Side-chain changes in a minibinder against ribonuclease P protein component 4

A surface that mixes charged and nonpolar groups poses a chemical problem: covering its hydrophobic patches also strips water from the charges beside them. The site studied here, on ribonuclease P protein component 4 from Methanosarcinales, was of this kind, with helices displaying arginines among leucine, methionine and aromatic side chains. An 84-residue helical minibinder was varied against it.

Target sequence: MRLSKRRSLKKWEQDMAFQRISLLFKLAHSCNKDRPDRSMRYMKLALTIAMRYRARIPAELKKRVCKTCNTYLIPPDTVRIRLIDGYLVYTCLECGRKKRYPYKHISRR

Starting binder sequence: MRLADIADRVDAGDRSPELARRINDAHFRYASQLPNRADAEDRAGDLLFLILDVFVDPDSARGRRARRRFVRDLRAIAAELERQ

Predicted structure:
Amino acid sequence: MRLSKRRSLKKWEQDMAFQRISLLFKLAHSCNKDRPDRSMRYMKLALTIAMRYRARIPAELKKRVCKTCNTYLIPPDTVRIRLIDGYLVYTCLECGRKKRYPYKHISRR
Amino acid sequence: MRLADIADRVDAGDRSPELARRINDAHFRYASQLPNRADAEDRAGDLLFLILDVFVDPDSARGRRARRRFVRDLRAIAAELERQ
Repeated sequence: MRLSKRRSLKKWEQDMAFQRISLLFKLAHSCNKDRPDRSMRYMKLALTIAMRYRARIPAELKKRVCKTCNTYLIPPDTVRIRLIDGYLVYTCLECGRKKRYPYKHISRR
Repeated sequence: MRLADIADRVDAGDRSPELARRINDAHFRYASQLPNRADAEDRAGDLLFLILDVFVDPDSARGRRARRRFVRDLRAIAAELERQ
């Protein structure tokens, strides 16, 4: 995948992009049970914003989206999380993709 | 500020950061006022996405199309709210 070249965003443009991503995650969460198709659409839009405008998605929110199929990941409905060999392994239940995160106690920062 | 006023300023080419903040604040306000919540949330998601192309890349073909769609869709929402 290749991103098109873009000028650097001004601070307020970056803020606007981050706010839009956050709001799209909230929309996806609110409709996840009733309208999973819309939830996937909001996740795709949020990821597109992040890529197109180089807006960083906080790590906590990144864990809530499957980058392969854009499913909003919420246990136990759309993601399975297991501890295997020192890793938290997230398995998207829609497409089967796995993502591994080193197991760390949150207080170890 | 009314949604129709916001649409008029965007249509006129206003790209001020103040207008962007008003649009951001307005998204959830109108969604809570429409009778079909699911449709309101879907339309809100589209507008949240379109506005970036309008403000960040306004002179491109994508930016100009996004402005027309944003203005059209926001005016439709404003009209729906006025009927209530």

In each round, a script applied one or more changes to the baseline, meaning the best design up to that point. All structures and outcomes were computational predictions, untested in the laboratory.

Round 1. E41H, in binder helix 3, was predicted to be neutral. The glutamate had rested against target L27 and formed a backbone hydrogen bond with target Y42. Histidine kept only the hydrogen bond, which suggested that neither the negative charge nor the L27 contact mattered much here. The starting design remained the baseline.

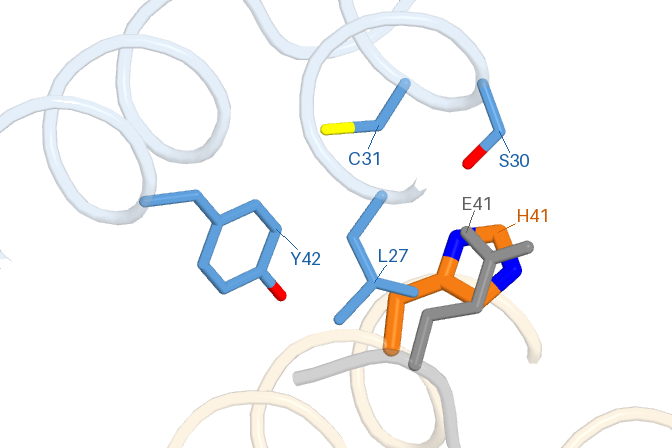
E41H beside target L27, C31 and Y42, with the old side chain in gray, the new one in orange and target residues in blue. Dashes in these pictures mark polar contacts in a single prediction; the text goes by what most predictions agree on, which may be fewer bonds.

Round 2. N24Y+D42A, in helices 2 and 3, was computed to be strongly unfavorable. Binder N24 had hydrogen-bonded to target Q19 and R20, while D42 had lain against target R38 and made a backbone hydrogen bond with Y42. The variant could not be placed reliably on the target, and the cost of adding a bulky ring could not be separated from that of removing an acid.

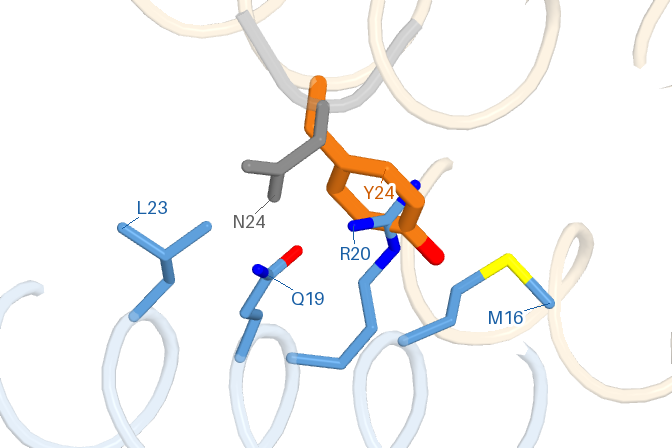
N24Y, overlaid on the baseline pose, with target M16, Q19, R20 and L23.

Round 3. D46W+F55S+R62Q was predicted to weaken binding greatly. In helix 3, D46 had formed a salt bridge with target R41, and F55 had covered target W12 and M16; in helix 4, R62 had touched target R52. No dependable model of the complex emerged. Losing an ion pair and an aromatic contact together was a plausible cause, but no single change could be blamed.

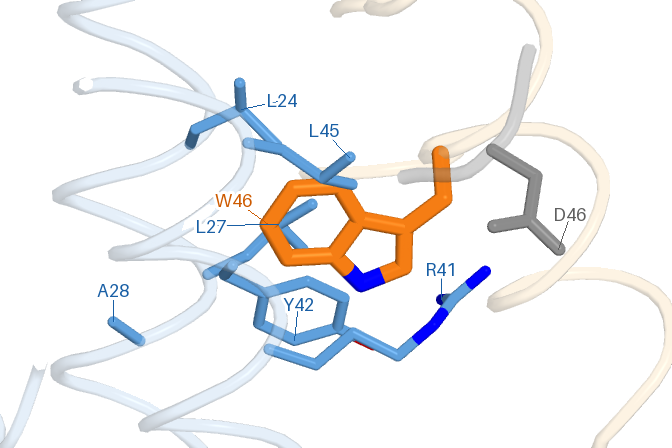
D46W, overlaid on the baseline pose, with target residues including R41, Y42 and L45.

Round 4. V56I, in helix 3, was predicted to be beneficial. Isoleucine preserved the valine's backbone hydrogen bond with target R7 and its packing against L9, E13 and Y53, and it also reached target M16. The extra carbon probably filled a little more space while keeping the branched shape of the side chain. This variant became the baseline.

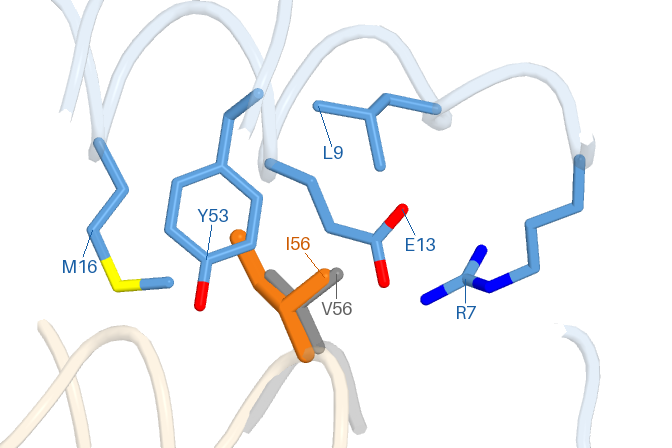
V56I among target R7, L9, E13, M16 and Y53.

Round 5. With D46R, the design was predicted to bind more weakly. The salt bridge to target R41 gave way to two positive charges in close proximity. Binder D42 picked up a salt bridge with R41, but this apparently did not make up for the charge reversal, and the aspartate at position 46 was retained.

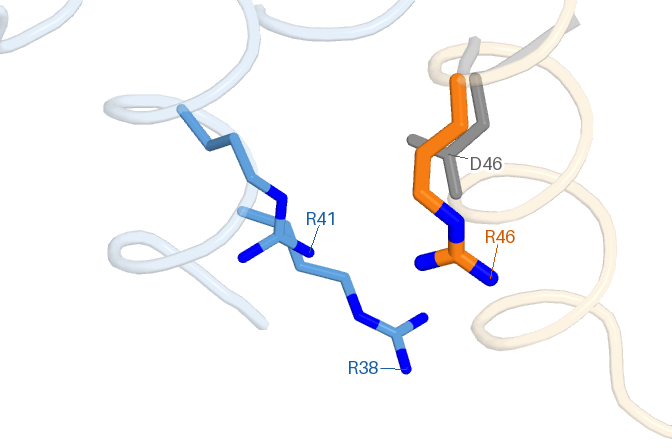
D46R with target R38 and R41.

Round 6. D42S+L48Y+D53H, all in helix 3, was predicted to be highly deleterious. In the baseline, D42 and D53 had formed salt bridges with target R38 and R52 respectively, and L48 had nestled against target R20 and L23. The variant had no trustworthy bound arrangement, so it remained unclear whether the missing acids, the larger ring or both were responsible.

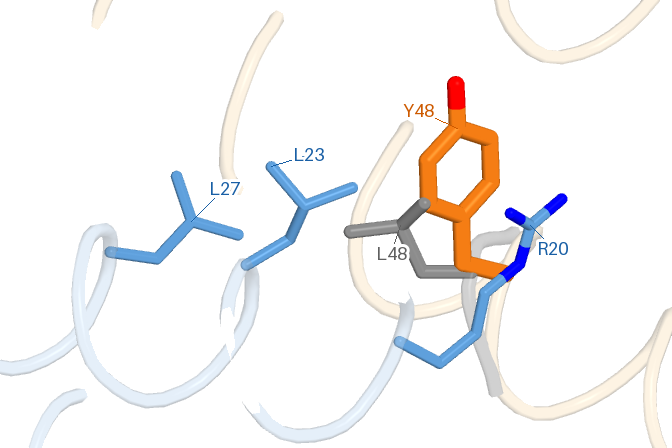
L48Y, superimposed on the baseline pose, with target R20, L23 and L27.

Round 7. D42S+D46E+I56E was computed to be very unfavorable. It removed the acid paired with target R38, lengthened the one paired with R41, and put a carboxylate where isoleucine had met target L9, E13, M16 and Y53. Repulsion from E13 may have contributed, although the modelled complex was too uncertain to show any new contacts.

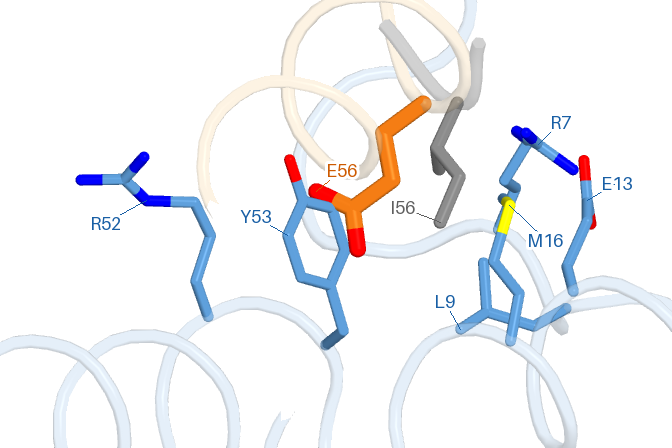
I56E, superimposed on the baseline pose, with target residues including L9, E13, M16 and Y53.

Round 8. I56Y was predicted to weaken binding sharply. The tyrosine variant could not be positioned with confidence. Since both valine and isoleucine had fitted among target L9, E13 and Y53, a reasonable inference was that this space suited a compact aliphatic group better than a long, rigid phenol.

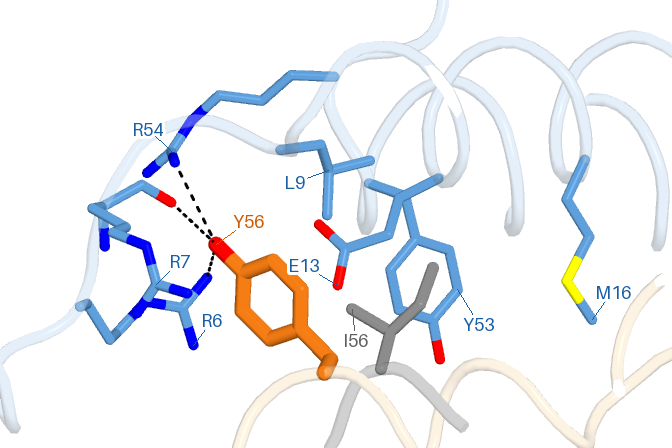
I56Y with target residues including R7, L9, E13, M16 and Y53.

Round 9. R62M, in helix 4, was predicted to be severely deleterious. Binder R62 had lain against target R52 despite their like charges, so a neutral replacement might have been expected to relieve repulsion. Instead, no reliable binding geometry was found. The interface contacts did not explain this result, and the arginine stayed.

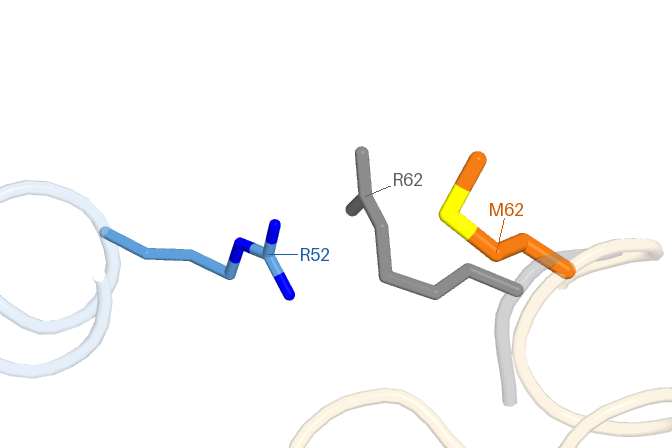
R62M, overlaid on the baseline pose, with target R52.

Round 10. For L52D, in helix 3, the prediction was much weaker binding. The leucine had sat among target M16, A17, R20, I49 and Y53, bridging two helical stretches of the target. Aspartate left the binder's placement uncertain, probably because a short, charged group would be costly to bury there and could not replace the nonpolar packing, even with R20 nearby.

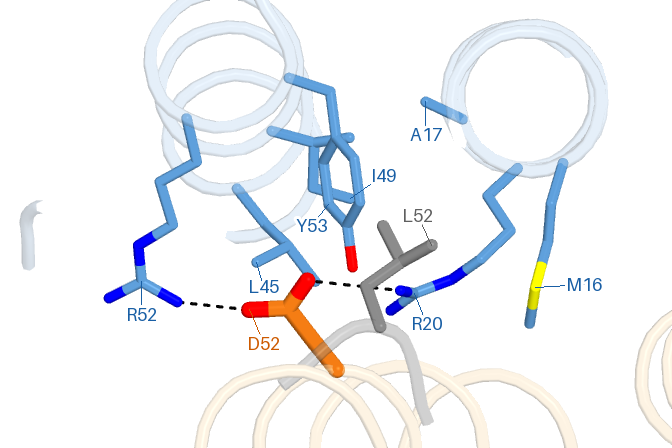
L52D with target residues including M16, A17, R20, I49 and Y53.

Round 11. L3I+E41H+D53P was computed to be favorable. Position 3, in helix 1, had no persistent target contact before or after, and position 41 kept its backbone hydrogen bond with target Y42. Proline at 53 gave up a salt bridge to target R52 and a hydrogen bond to Y53, which it now only grazed, while binder I51 gained contact with target M16. A small adjustment of helix 3 was conceivable, but the contacts offered no clear explanation, and E41H alone had been neutral on an earlier baseline. All three changes were carried forward.

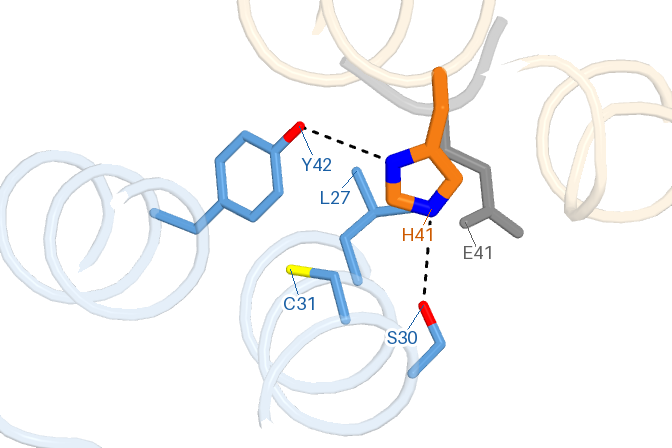
E41H with target L27, S30, C31 and Y42.

Round 12. N24D+H27A, in helix 2, was predicted to strengthen binding substantially. Both original residues had hydrogen-bonded to target R20, and N24 also to Q19. Afterwards, D24 formed a salt bridge with R20 and leaned on target L23, while A27 made no lasting contact. Binder F28, N36 and A38 gained contacts with target L27, R35 and R38 respectively, whereas binder P17 and F55 lost theirs with target W12. One charged partner may have served R20 better than two hydrogen-bonding ones, though neither change was tested alone. Both entered the baseline.

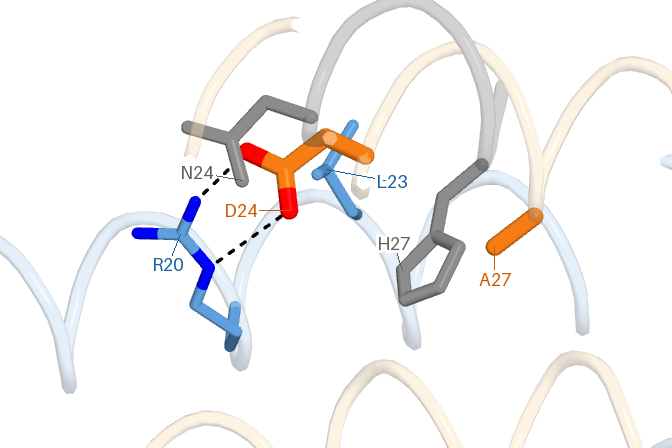
N24D+H27A with target R20 and L23, the earlier binder overlaid on the new pose.

Round 13. D42S+I56V was predicted to be markedly deleterious. Binder D42 had by then formed salt bridges with both target R38 and R41, whereas serine merely brushed R41. Valine at 56 still touched target E13 and Y53 but lacked the isoleucine's contact with W12. Binder N36 and A38 also lost contacts. Both changes could have contributed, the second in keeping with round 4.

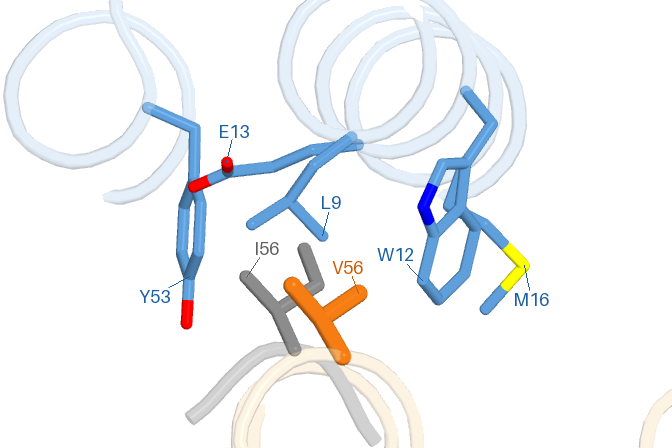
I56V among target L9, W12, E13, M16 and Y53.

Round 14. The I51R variant, altered in helix 3, was predicted to bind far more weakly. Isoleucine had packed against target M16 and R20. Arginine would bring a positive charge next to R20 and remove a branched hydrophobic surface, a likely penalty, although the variant's position was too poorly defined to confirm it.

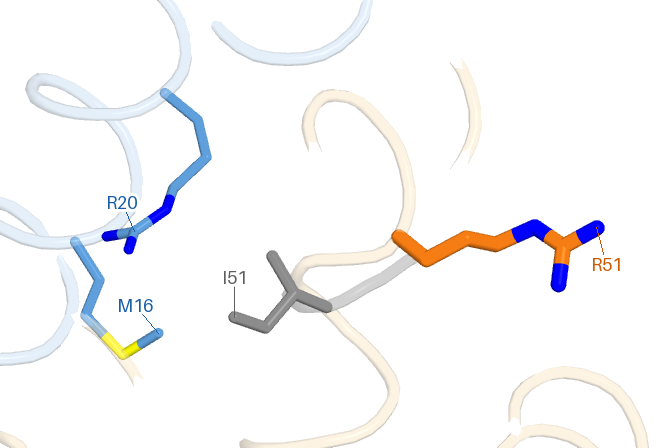
I51R, superimposed on the baseline pose, with target M16 and R20.

Round 15. L52A+I56L was computed to be strongly unfavorable. Alanine at 52 retained contact with target I49 and Y53 but no longer reached M16, A17 or R20. Leucine at 56 picked up target M16 and A17 while losing W12, and several contacts around binder positions 36 to 42 disappeared. The new leucine seemed unable to compensate for the space left at 52, and may have carried a cost of its own.

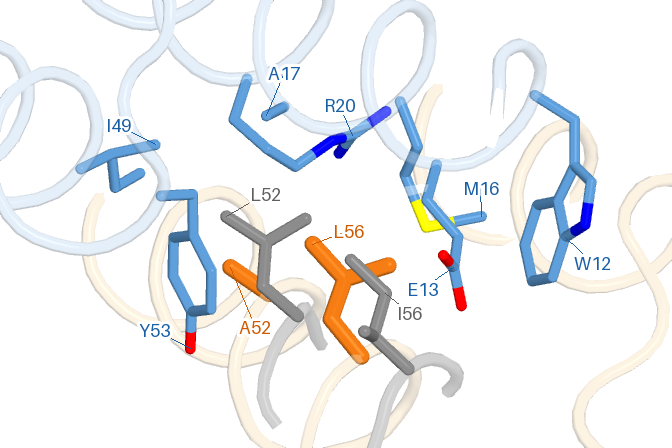
L52A+I56L with target W12, E13, M16, A17, R20, I49 and Y53.

Round 16. F55T+I56L was predicted to weaken binding considerably. Position 55 exchanged target M16 for Y53, and leucine at 56 held none of the isoleucine's contacts with target W12, E13 and Y53. The binder shifted, gaining contacts around target R20 and losing others at C31 and R38. This suggested that the original pair helped to hold the whole of helix 3 in register.

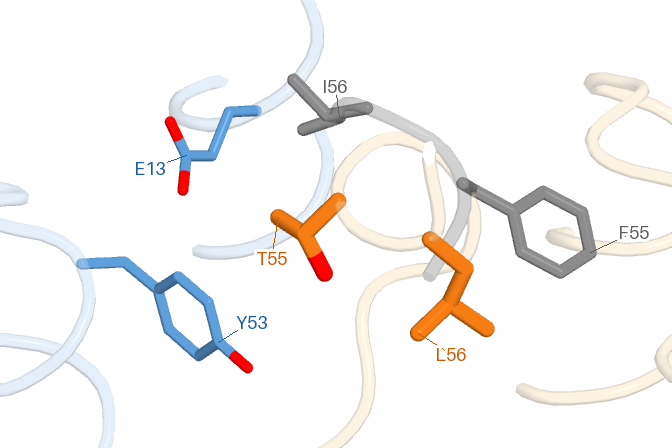
F55T+I56L with target E13 and Y53, the earlier binder overlaid on the new pose.

Round 17. R37K+L48P was predicted to be highly deleterious. In the binder loop, R37 had made only glancing contact with target R35, and lysine made no consistent contact. Proline at 48 kept target L23 and gained a backbone hydrogen bond with R20, but lost L24. Binder A38, H41 and D42 each lost an interaction too, as might be expected if proline distorted the middle of helix 3, though its effect was not isolated.

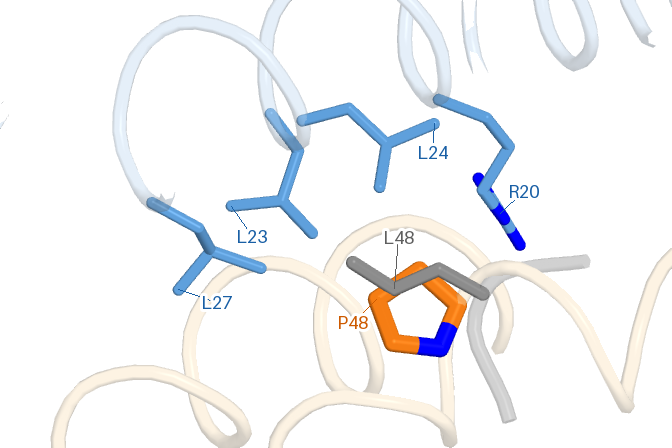
L48P with target R20, L23, L24 and L27.

Round 18. With L48A+F55Y+I56E, much weaker binding was predicted. Locally, little seemed amiss: A48 still touched target L23 and L24, Y55 reached W12 as well as M16, and E56 formed a salt bridge with target R52 and a hydrogen bond with Y53. However, position 56 left target W12 and E13, and binder A38 and H41 lost packing at the other end of the helix. The new polar contacts apparently did not repay the lost packing.

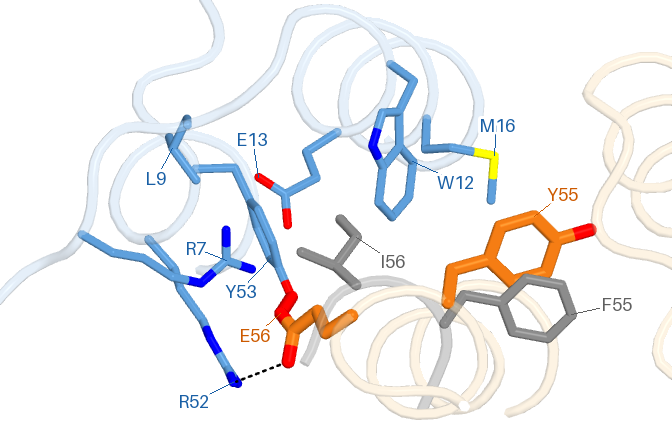
F55Y+I56E with target residues including W12, E13, M16, R52 and Y53.

Round 19. D46A was computed to be very unfavorable. Alanine abolished the salt bridge to target R41 and offered no stable contact in its place. One turn away, binder D42 lost its packing against target R38 and R41 and its backbone hydrogen bond with R41. D46 thus appeared both to pair with the arginine and to help seat the neighboring part of the helix.

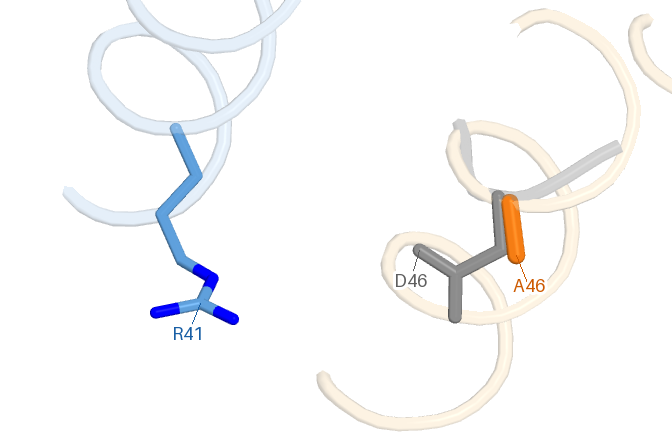
D46A with target R41.

The best design overall was the one from round 12, carrying L3I+N24D+H27A+E41H+D53P+V56I. It was predicted to bind much more tightly than the starting design, and its interface was modelled with confidence.

Final binder sequence: MRIADIADRVDAGDRSPELARRIDDAAFRYASQLPNRADAHDRAGDLLFLILPVFIDPDSARGRRARRRFVRDLRAIAAELERQ

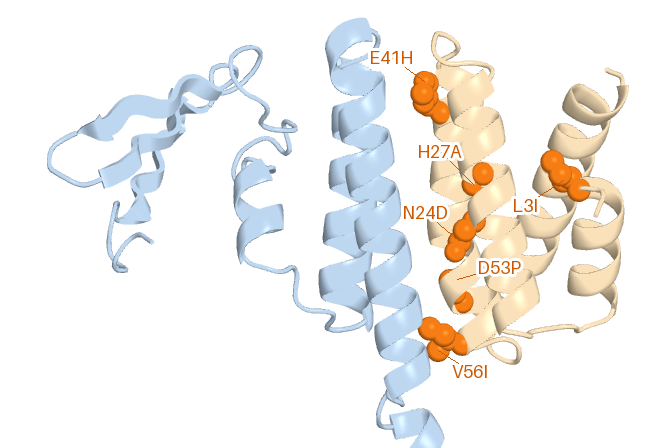
The whole final complex, with the target in pale blue, the binder in pale orange and side chains that differ from the start as orange spheres.

Taken together, the predictions favored a hydrophobic face on binder helix 3, accompanied by acids facing the target's arginines. Single changes gave the clearest support to leucine at 52, isoleucine at 51 and 56, and aspartate at 46 opposite target R41. Combined changes pointed less directly to aspartate at 42 for target R38 and R41, aspartate at 24 for target R20 together with alanine at 27, leucine at 48 and phenylalanine at 55. Binder F28 and F49 supplied further packing but were never varied, and position 41 accepted either glutamate or histidine.

The predictions disfavored introducing charge into the hydrophobic face, placing tyrosine at 56, and removing or reversing the charge at 46. Combinations that shrank the nonpolar side chains or put proline at 48 also fared poorly. Simple charge pairing was a poor guide near target R52, where the salt bridge from binder D53 was dispensable in one combination and binder R62 was much preferred to methionine. What the predictions favored most was close nonpolar packing around target M16, I49 and Y53, with carboxylates directed at target R20, R38 and R41.